# Mutating a minibinder against a DUF4240 domain-containing protein

The target was a DUF4240 domain-containing protein from Streptomycetaceae.

Target sequence: MGHGVTVSESSNEWQAWLNSLDARGRAAAESLRARFEALGAADAGDWAKSEICEDLPHLARFMLLRSLWRGPIGGWAEPEAIDQLPVAQRILAAGANKEDLARLARAVAYEAVCATLDELDTGSDVNVSGIDVGWRVMESAEDGAPTGRALSGLHEDLLAMDPSGRDGADLWQ

Starting binder sequence: MTPREREYARELLRRLRRGAAQGPSWRNLNVAYREFKRAHPGLGWKVRHRVYEEAKARVFAELRA

This is the structural model for those sequences.
């Protein structure tokens, strides 16, 4: 058996797992996989299986991480994004390369998003004793009500969600 | 954690240390973690998360030292 996953090997594992489920379970699994595929997940079956088998809010996780790449991180790649920053205008006037500034902005945005997600996962300010208030990020149902499934470890999957497929390589060139 | 999970945590810790040595950025740590995930495709999400939390805590303690 090869160490890499081929399409054929992934399909066999998915089908074998599906066959272990009853008809309702198979329909739910196929529906969930299709939702991940519609969002562009290359490993949609893995996401769906993990959500069902481990009872984790992976669809919400995927949607949030996808949104973070497209908005706060990827927004700095828009042609005019840095032009609106007074500090960038001064640096460009001094002769800096605009592409390098845009790349720096995206790298800093990625670092800030990761640090923020780690803080959310921590769920409290560990440097404050005697005050027990914390926070949690929670999956929401269609009506907006929390489902009770917490989103944790969001930062752990962010790099894999890089739309370029190169795991952030463009940010560190 | 089980003995096997501790073995995974030690492996991930080694990978995170190498990533941090290149610069203690989230990107370098997450590249190391993604390579770990690719090396262990059968490892479930909950186990990977526990393993990551253990290894991350140690590498952050080392970086603060």
């Amino acid at each position: 058996m090869g160490h890499g996953v081929t399409v054929s090997e992934s399909s066999n594992e998915w089908q074998a797992w599906l066959n272990s489920l009853d008809a309702r379970g198979r329909a739910a699994a196929e529906s969930l996989r299709a939702r991940f595929e519609a969002l562009g997940a290359a490993d949609a079956g893995d996401w769906a299986k993990s959500e069902i088998c481990e009872d984790l809010p992976h669809l919400a996780r995927f949607m949030l991480l996808r949104s973070l790449w497209r908005g706060p991180i990827g927004g700095w790649a828009e042609p005019e994004a840095i032009d609106q920053l007074p500090v960038a205008q001064r640096i460009l006037a001094a002769g800096a390369n605009k592409e390098d500034l845009a790349r720096l902005a995206r790298a800093v945005a990625y670092e800030a998003v990761c640090a923020t997600l780690d803080e959310l996962d921590t769920g409290s300010d560990v440097n404050v004793s005697g005050i027990d208030v914390g926070w949690r990020v929670m999956e929401s149902a269609e009506d907006g009500a929390p489902t009770g499934r917490a989103l944790s470890g969001l930062h752990e999957d962010l790099l894999a969600m890089d739309p370029s497929g190169r795991d952030g390589a463009d940010l560190w060139q | 954690m089980t003995p096997r999970e501790r073995e995974y945590a030690r492996e991930l810790l080694r990978r995170l240390r190498r990533g941090a040595a290149q610069g203690p950025s989230w990107r370098n740590l997450n590249v190391a973690y993604r390579e770990f995930k690719r090396a262990h495709p059968g490892l479930g999400w909950k186990v990977r998360h526990r393993v990551y939390e253990e290894a991350k805590a140690r590498v952050f303690a080392e970086l603060r030292a």

All structures and effects on binding described here were computed, so they are plausible estimates rather than measurements.

## Step 1. Positions 46 and 60

Mutating the binder from K to M at position 46 and F to Y at position 60 made predicted affinity far lower. In helix 3, K46 had hydrogen-bonded to target E54 and rested against target L56, while F60 only grazed target D118. The variant could not be placed reliably on the target, so neither mutation could be singled out. Both were dropped.

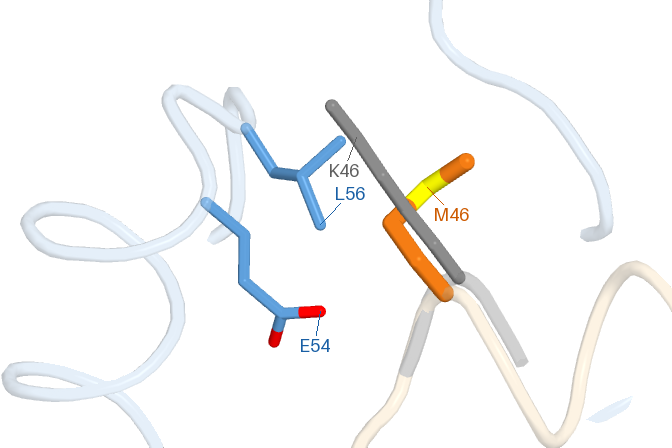
K to M at position 46 near target E54 and L56, with the old side chain gray, the new one orange and target residues blue. Only one of the repeated predictions is pictured each time, with dashes for its possible hydrogen bonds; the discussion ignores those that don't recur across predictions.

## Step 2. Position 30

N to M at position 30 gave a better predicted binder. In helix 2, N30 had hydrogen-bonded to target Y110 and touched target L159. Methionine gave up that bond but lay against both H155 and L159, suggesting that this patch suited a flexible, nonpolar side chain. Binder Y33 and Y52 also gained hydrogen bonds to target E156 and H155, respectively. This variant became the parent sequence.

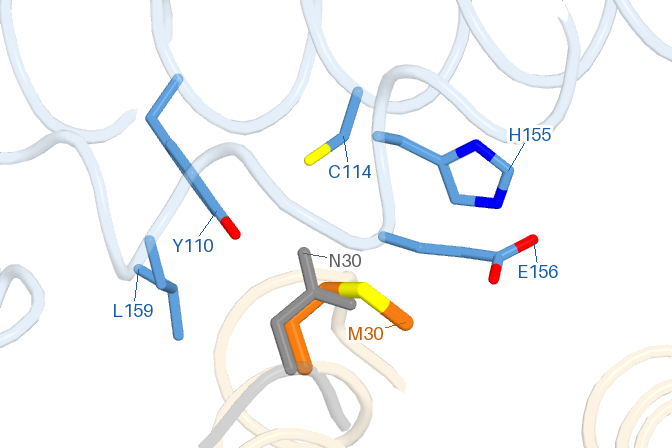
N to M at position 30, with target Y110, H155 and L159.

## Step 3. Position 27

With R to I at position 27, predicted affinity was about the same. Isoleucine kept the contacts with target Y110 and W172 and the backbone hydrogen bond to target E111, and also reached L171. Arginine's charge therefore seemed dispensable here. The parent sequence was retained.

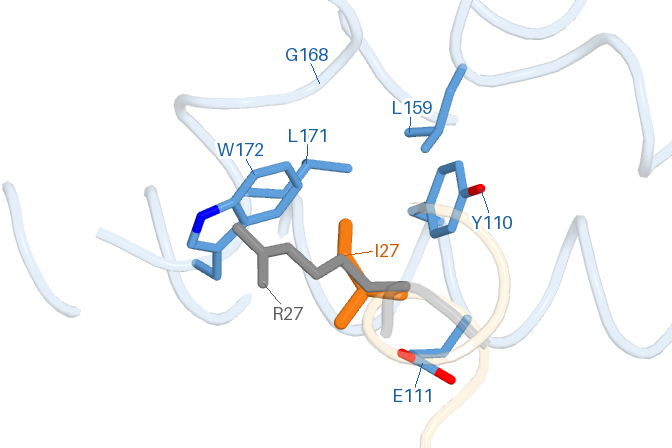
R to I at position 27, with target Y110, E111, L171 and W172.

## Step 4. Positions 26 and 56

The variant with W to H at position 26 and K to T at position 56 was expected to be a much weaker binder. W26 had spread across target C114, A115, D118 and H155. The smaller histidine added a hydrogen bond to target E111 but no longer reached D118 or H155, and threonine lost the salt bridge from binder K56 to D118. Either loss could have mattered, and neither mutation was kept.

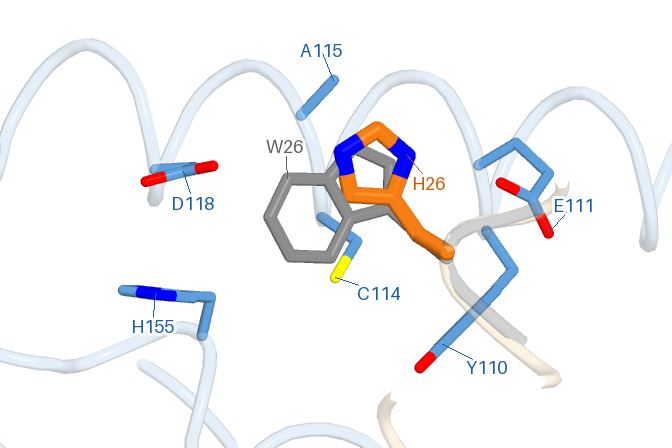
W to H at position 26, with target E111, C114, A115, D118 and H155.

## Step 5. Position 38

R to Y at position 38 produced a far poorer predicted binder. R38 had formed a salt bridge with target D167, which a neutral aromatic ring could not reproduce. That loss may have contributed, but the variant had no dependable modelled position on the target from which to judge. Arginine stayed.

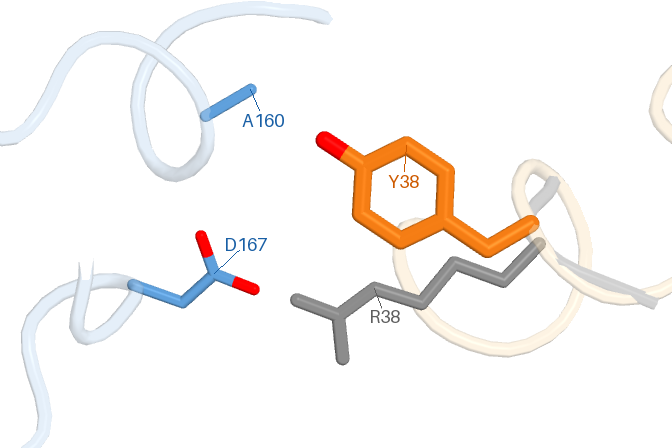
R to Y at position 38, overlaid on the parent sequence's pose, with target A160 and D167.

## Step 6. Positions 27 and 46

Combining R to Y at position 27 with K to Y at position 46 left predicted affinity essentially unchanged. Y27 kept arginine's contacts and added target L159 and G168. Y46 still lay against target E54 and L56 and bonded to E54 through its own backbone, but lost lysine's hydrogen bond to the E54 backbone. Binder W45 also lost its bond to target D157. Gains and losses may have cancelled, and the pair was not adopted.

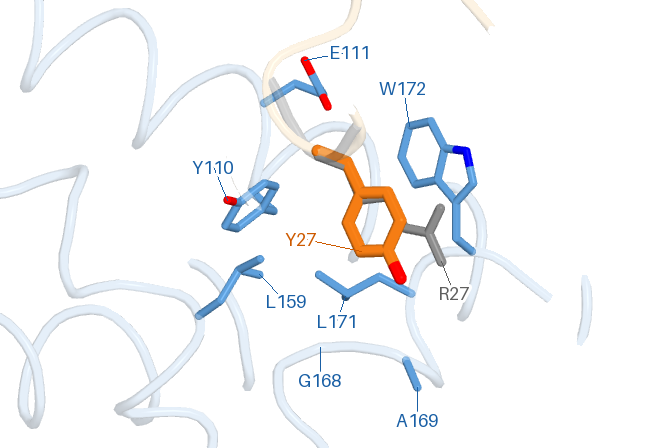
R to Y at position 27, with target Y110, L159, G168 and W172.

## Step 7. Positions 27 and 44

Predicted affinity was higher when R to Y at position 27 came with G to T at position 44. The tyrosine ring again reached target L159 and G168 as well as Y110 and W172. In the binder loop before helix 3, glycine had hardly met target E54, whereas threonine sat against it and formed a hydrogen bond. Both mutations added contacts, so the credit could not be divided. Both entered the parent sequence.

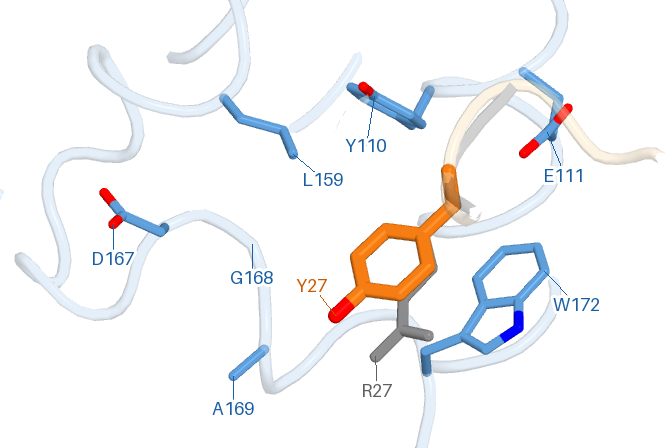
R to Y at position 27, with target Y110, E111, L159, G168 and W172.

## Step 8. Position 24

P to V at position 24 made no appreciable difference to predicted affinity. Neither residue made a consistent contact with the target from this loop position, and proline's rigidity did not appear necessary. The parent sequence stayed as it was.

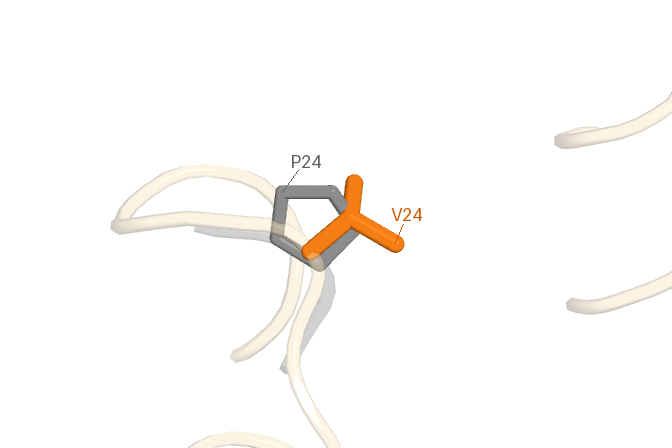
P to V at position 24, with no target residue near enough to be drawn.

## Step 9. Positions 38 and 44

Together, R to G at position 38 and T to N at position 44 gave a poorer predicted binder. Glycine removed the salt bridge with target D167 and, being flexible, may also have loosened helix 2. Asparagine remained against target E54 but lacked threonine's hydrogen bond. Either change could have been responsible, and both were discarded.

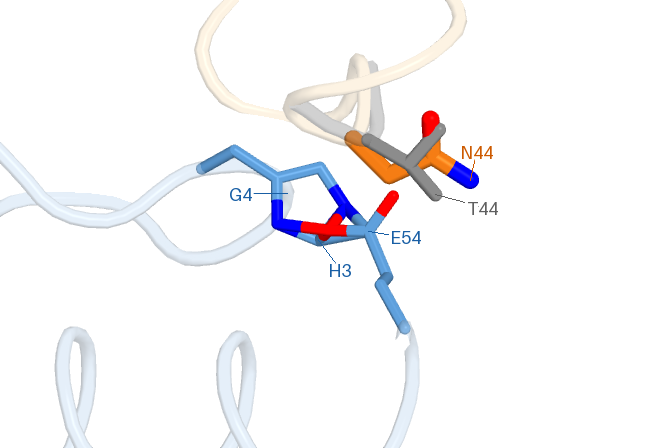
T to N at position 44, with target H3, G4 and E54.

## Step 10. Positions 31 and 44

With V to F at position 31 and T to N at position 44, predicted affinity was lower. Despite its size, phenylalanine only brushed target L159, as valine had. N44 again lacked the hydrogen bond to target E54, and binder W45 lost contact with target G153. Asparagine was now suspect, although it had not been tested alone. The parent sequence was kept.

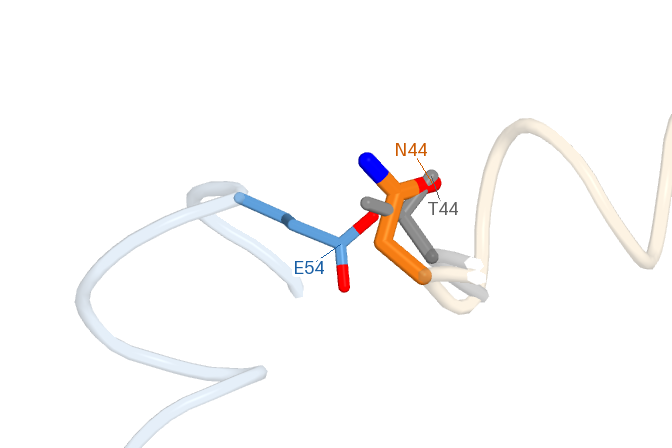
T to N at position 44, beside target E54.

## Step 11. Positions 27 and 30

Y to R at position 27 and M to L at position 30 were expected to make a weaker binder. Arginine held on to target E111 and W172 but lost the ring's contacts with Y110, L159 and G168. Leucine touched target H155, as methionine had, while binder S25 and W45 lost some packing. The contacts pointed toward position 27, but a cost from the branched leucine could not be excluded. Neither mutation was carried forward.

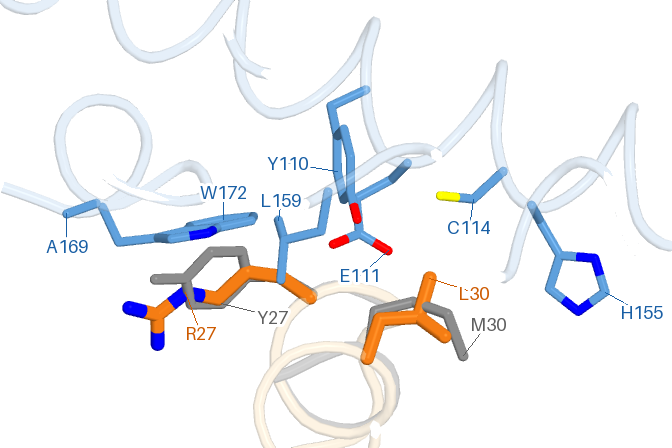
Y to R at position 27 and M to L at position 30, with target Y110, H155, L159 and W172.

## Step 12. Positions 44 and 45

T to G at position 44 with W to F at position 45 gave a comparable predicted binder. Glycine lost threonine's hydrogen bond to target E54. Phenylalanine kept the backbone bond to E54 and the packing against target L56, H58 and R61, but lost S152, G153 and the hydrogen bond to D157. The contacts did not explain why these losses were tolerated, and the result cautioned against treating the T44 bond as essential. The parent sequence stood.

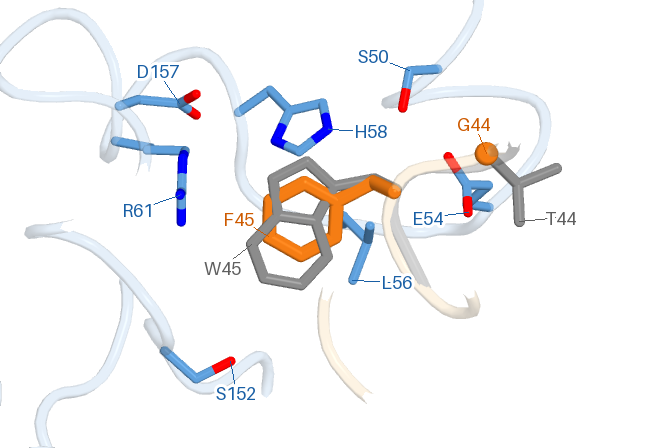
W to F at position 45 and T to G at position 44, with target E54, L56, H58, R61 and D157.

## Step 13. Position 45

After W to K at position 45, predicted affinity remained about level. Lysine kept the backbone bond to target E54 and the contact with target L56 but gave up tryptophan's other packing. A new salt bridge with target D157 may have offset both that loss and the nearby positive charge of target R61. The mutation was not adopted.

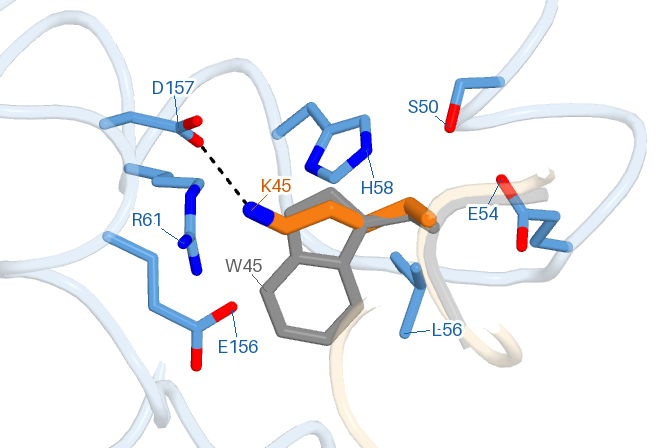
W to K at position 45, with target E54, L56, R61 and D157.

## Step 14. Positions 46 and 60

The variant with K to R at position 46 and F to D at position 60 was expected to bind about as well as the parent sequence. Arginine preserved lysine's contacts and added a hydrogen bond to the backbone of target D55. Aspartate made no lasting target contact, but F60 had offered little to lose. Both mutations were set aside.

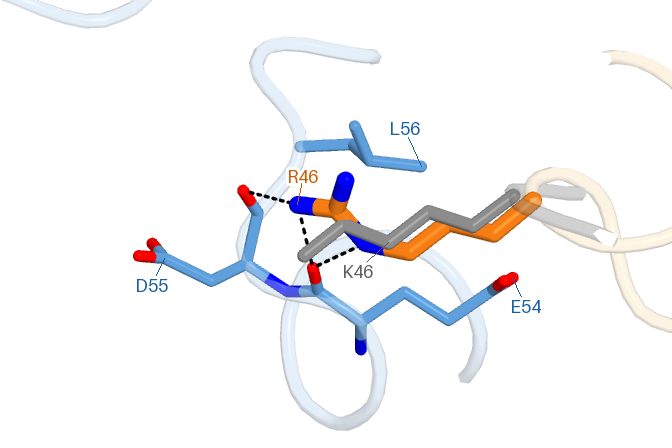
K to R at position 46, with target E54, D55 and L56.

## Step 15. Position 34

R to N at position 34 resulted in higher predicted affinity. From helix 2, arginine had lain against target D167 and formed a salt bridge with it, whereas asparagine only skimmed target E156, L159, A160 and D167. The contacts did not account for the gain, although binder R38 still paired with D167 and may have made a second arginine unnecessary. N34 joined the parent sequence.

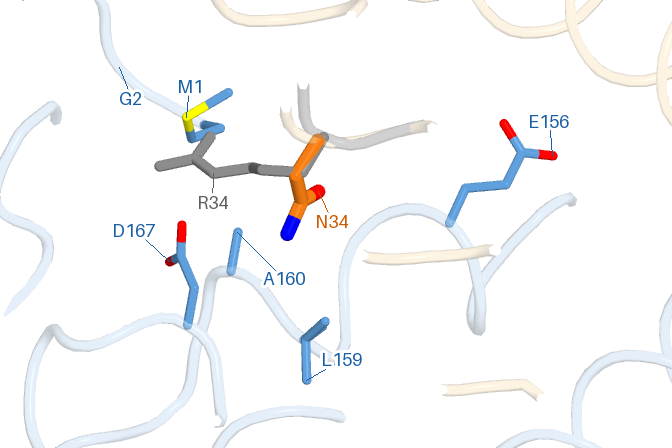
R to N at position 34, with target E156, L159, A160 and D167.

## Step 16. Positions 26 and 27

W to V at position 26 with Y to F at position 27 yielded a much poorer predicted binder. Phenylalanine reproduced all of tyrosine's contacts. Valine kept the backbone bond to target E111 and touched E111 and C114, but fell short of A115, D118 and H155. Binder M30 also shifted from target H155 to C114. Loss of the broad tryptophan ring was the likelier cause, though it was not isolated. The pair was rejected.

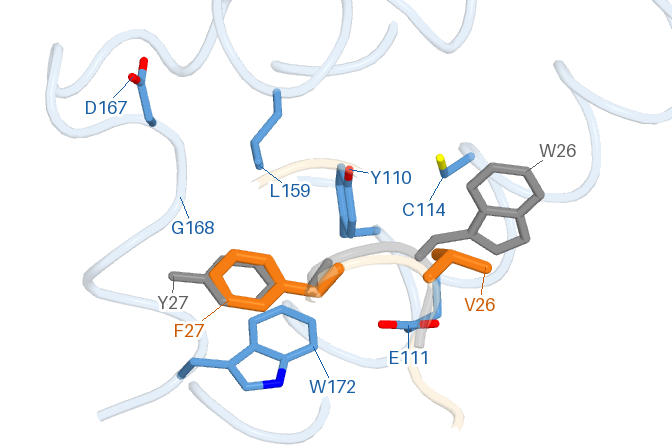
W to V at position 26 and Y to F at position 27, with target Y110, E111, C114 and W172.

## The final design and the target's preferences

The best design came from step 15 and was a far better predicted binder than the start, with a confidently modelled interface. It carried Y27, M30, N34 and T44.

Final binder sequence: MTPREREYARELLRRLRRGAAQGPSWYNLMVAYNEFKRAHPGLTWKVRHRVYEEAKARVFAELRA

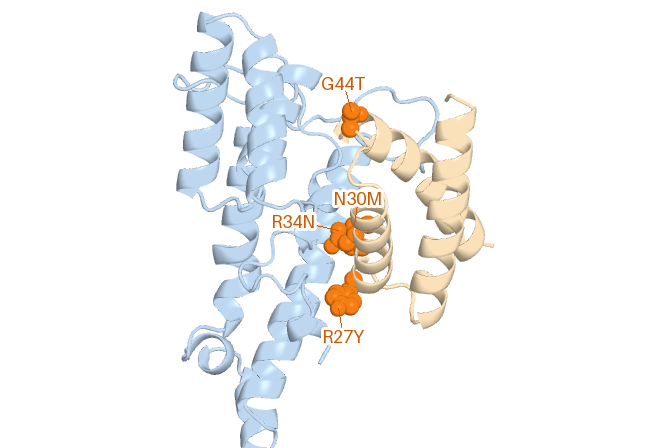
The final complex, with the target pale blue, the binder pale orange and side chains that differ from the start as orange spheres.

The predictions favored large, mostly nonpolar side chains early in binder helix 2: tryptophan at position 26 across target C114, A115, D118 and H155, probably an aromatic ring at 27 against target Y110, L159 and W172, and methionine at 30 against target H155 and L159.

Around this patch, the favored design met the target's acidic residues with positive or hydrogen-bonding groups. Binder K37, R38 and K56 paired with target D157, D167 and D118, respectively, and binder Y33 and H49, neither of which was varied, bonded to target E156. More charge was not always preferred, since asparagine outranked arginine at position 34.

Binder positions 44 to 46 held target E54, partly through backbone bonds, which may explain why several side chains were tolerated at 45 and 46. The predictions argued against replacing R38 and, from paired mutations only, against shrinking W26, shortening K56, placing asparagine at 44, or combining M46 with Y60.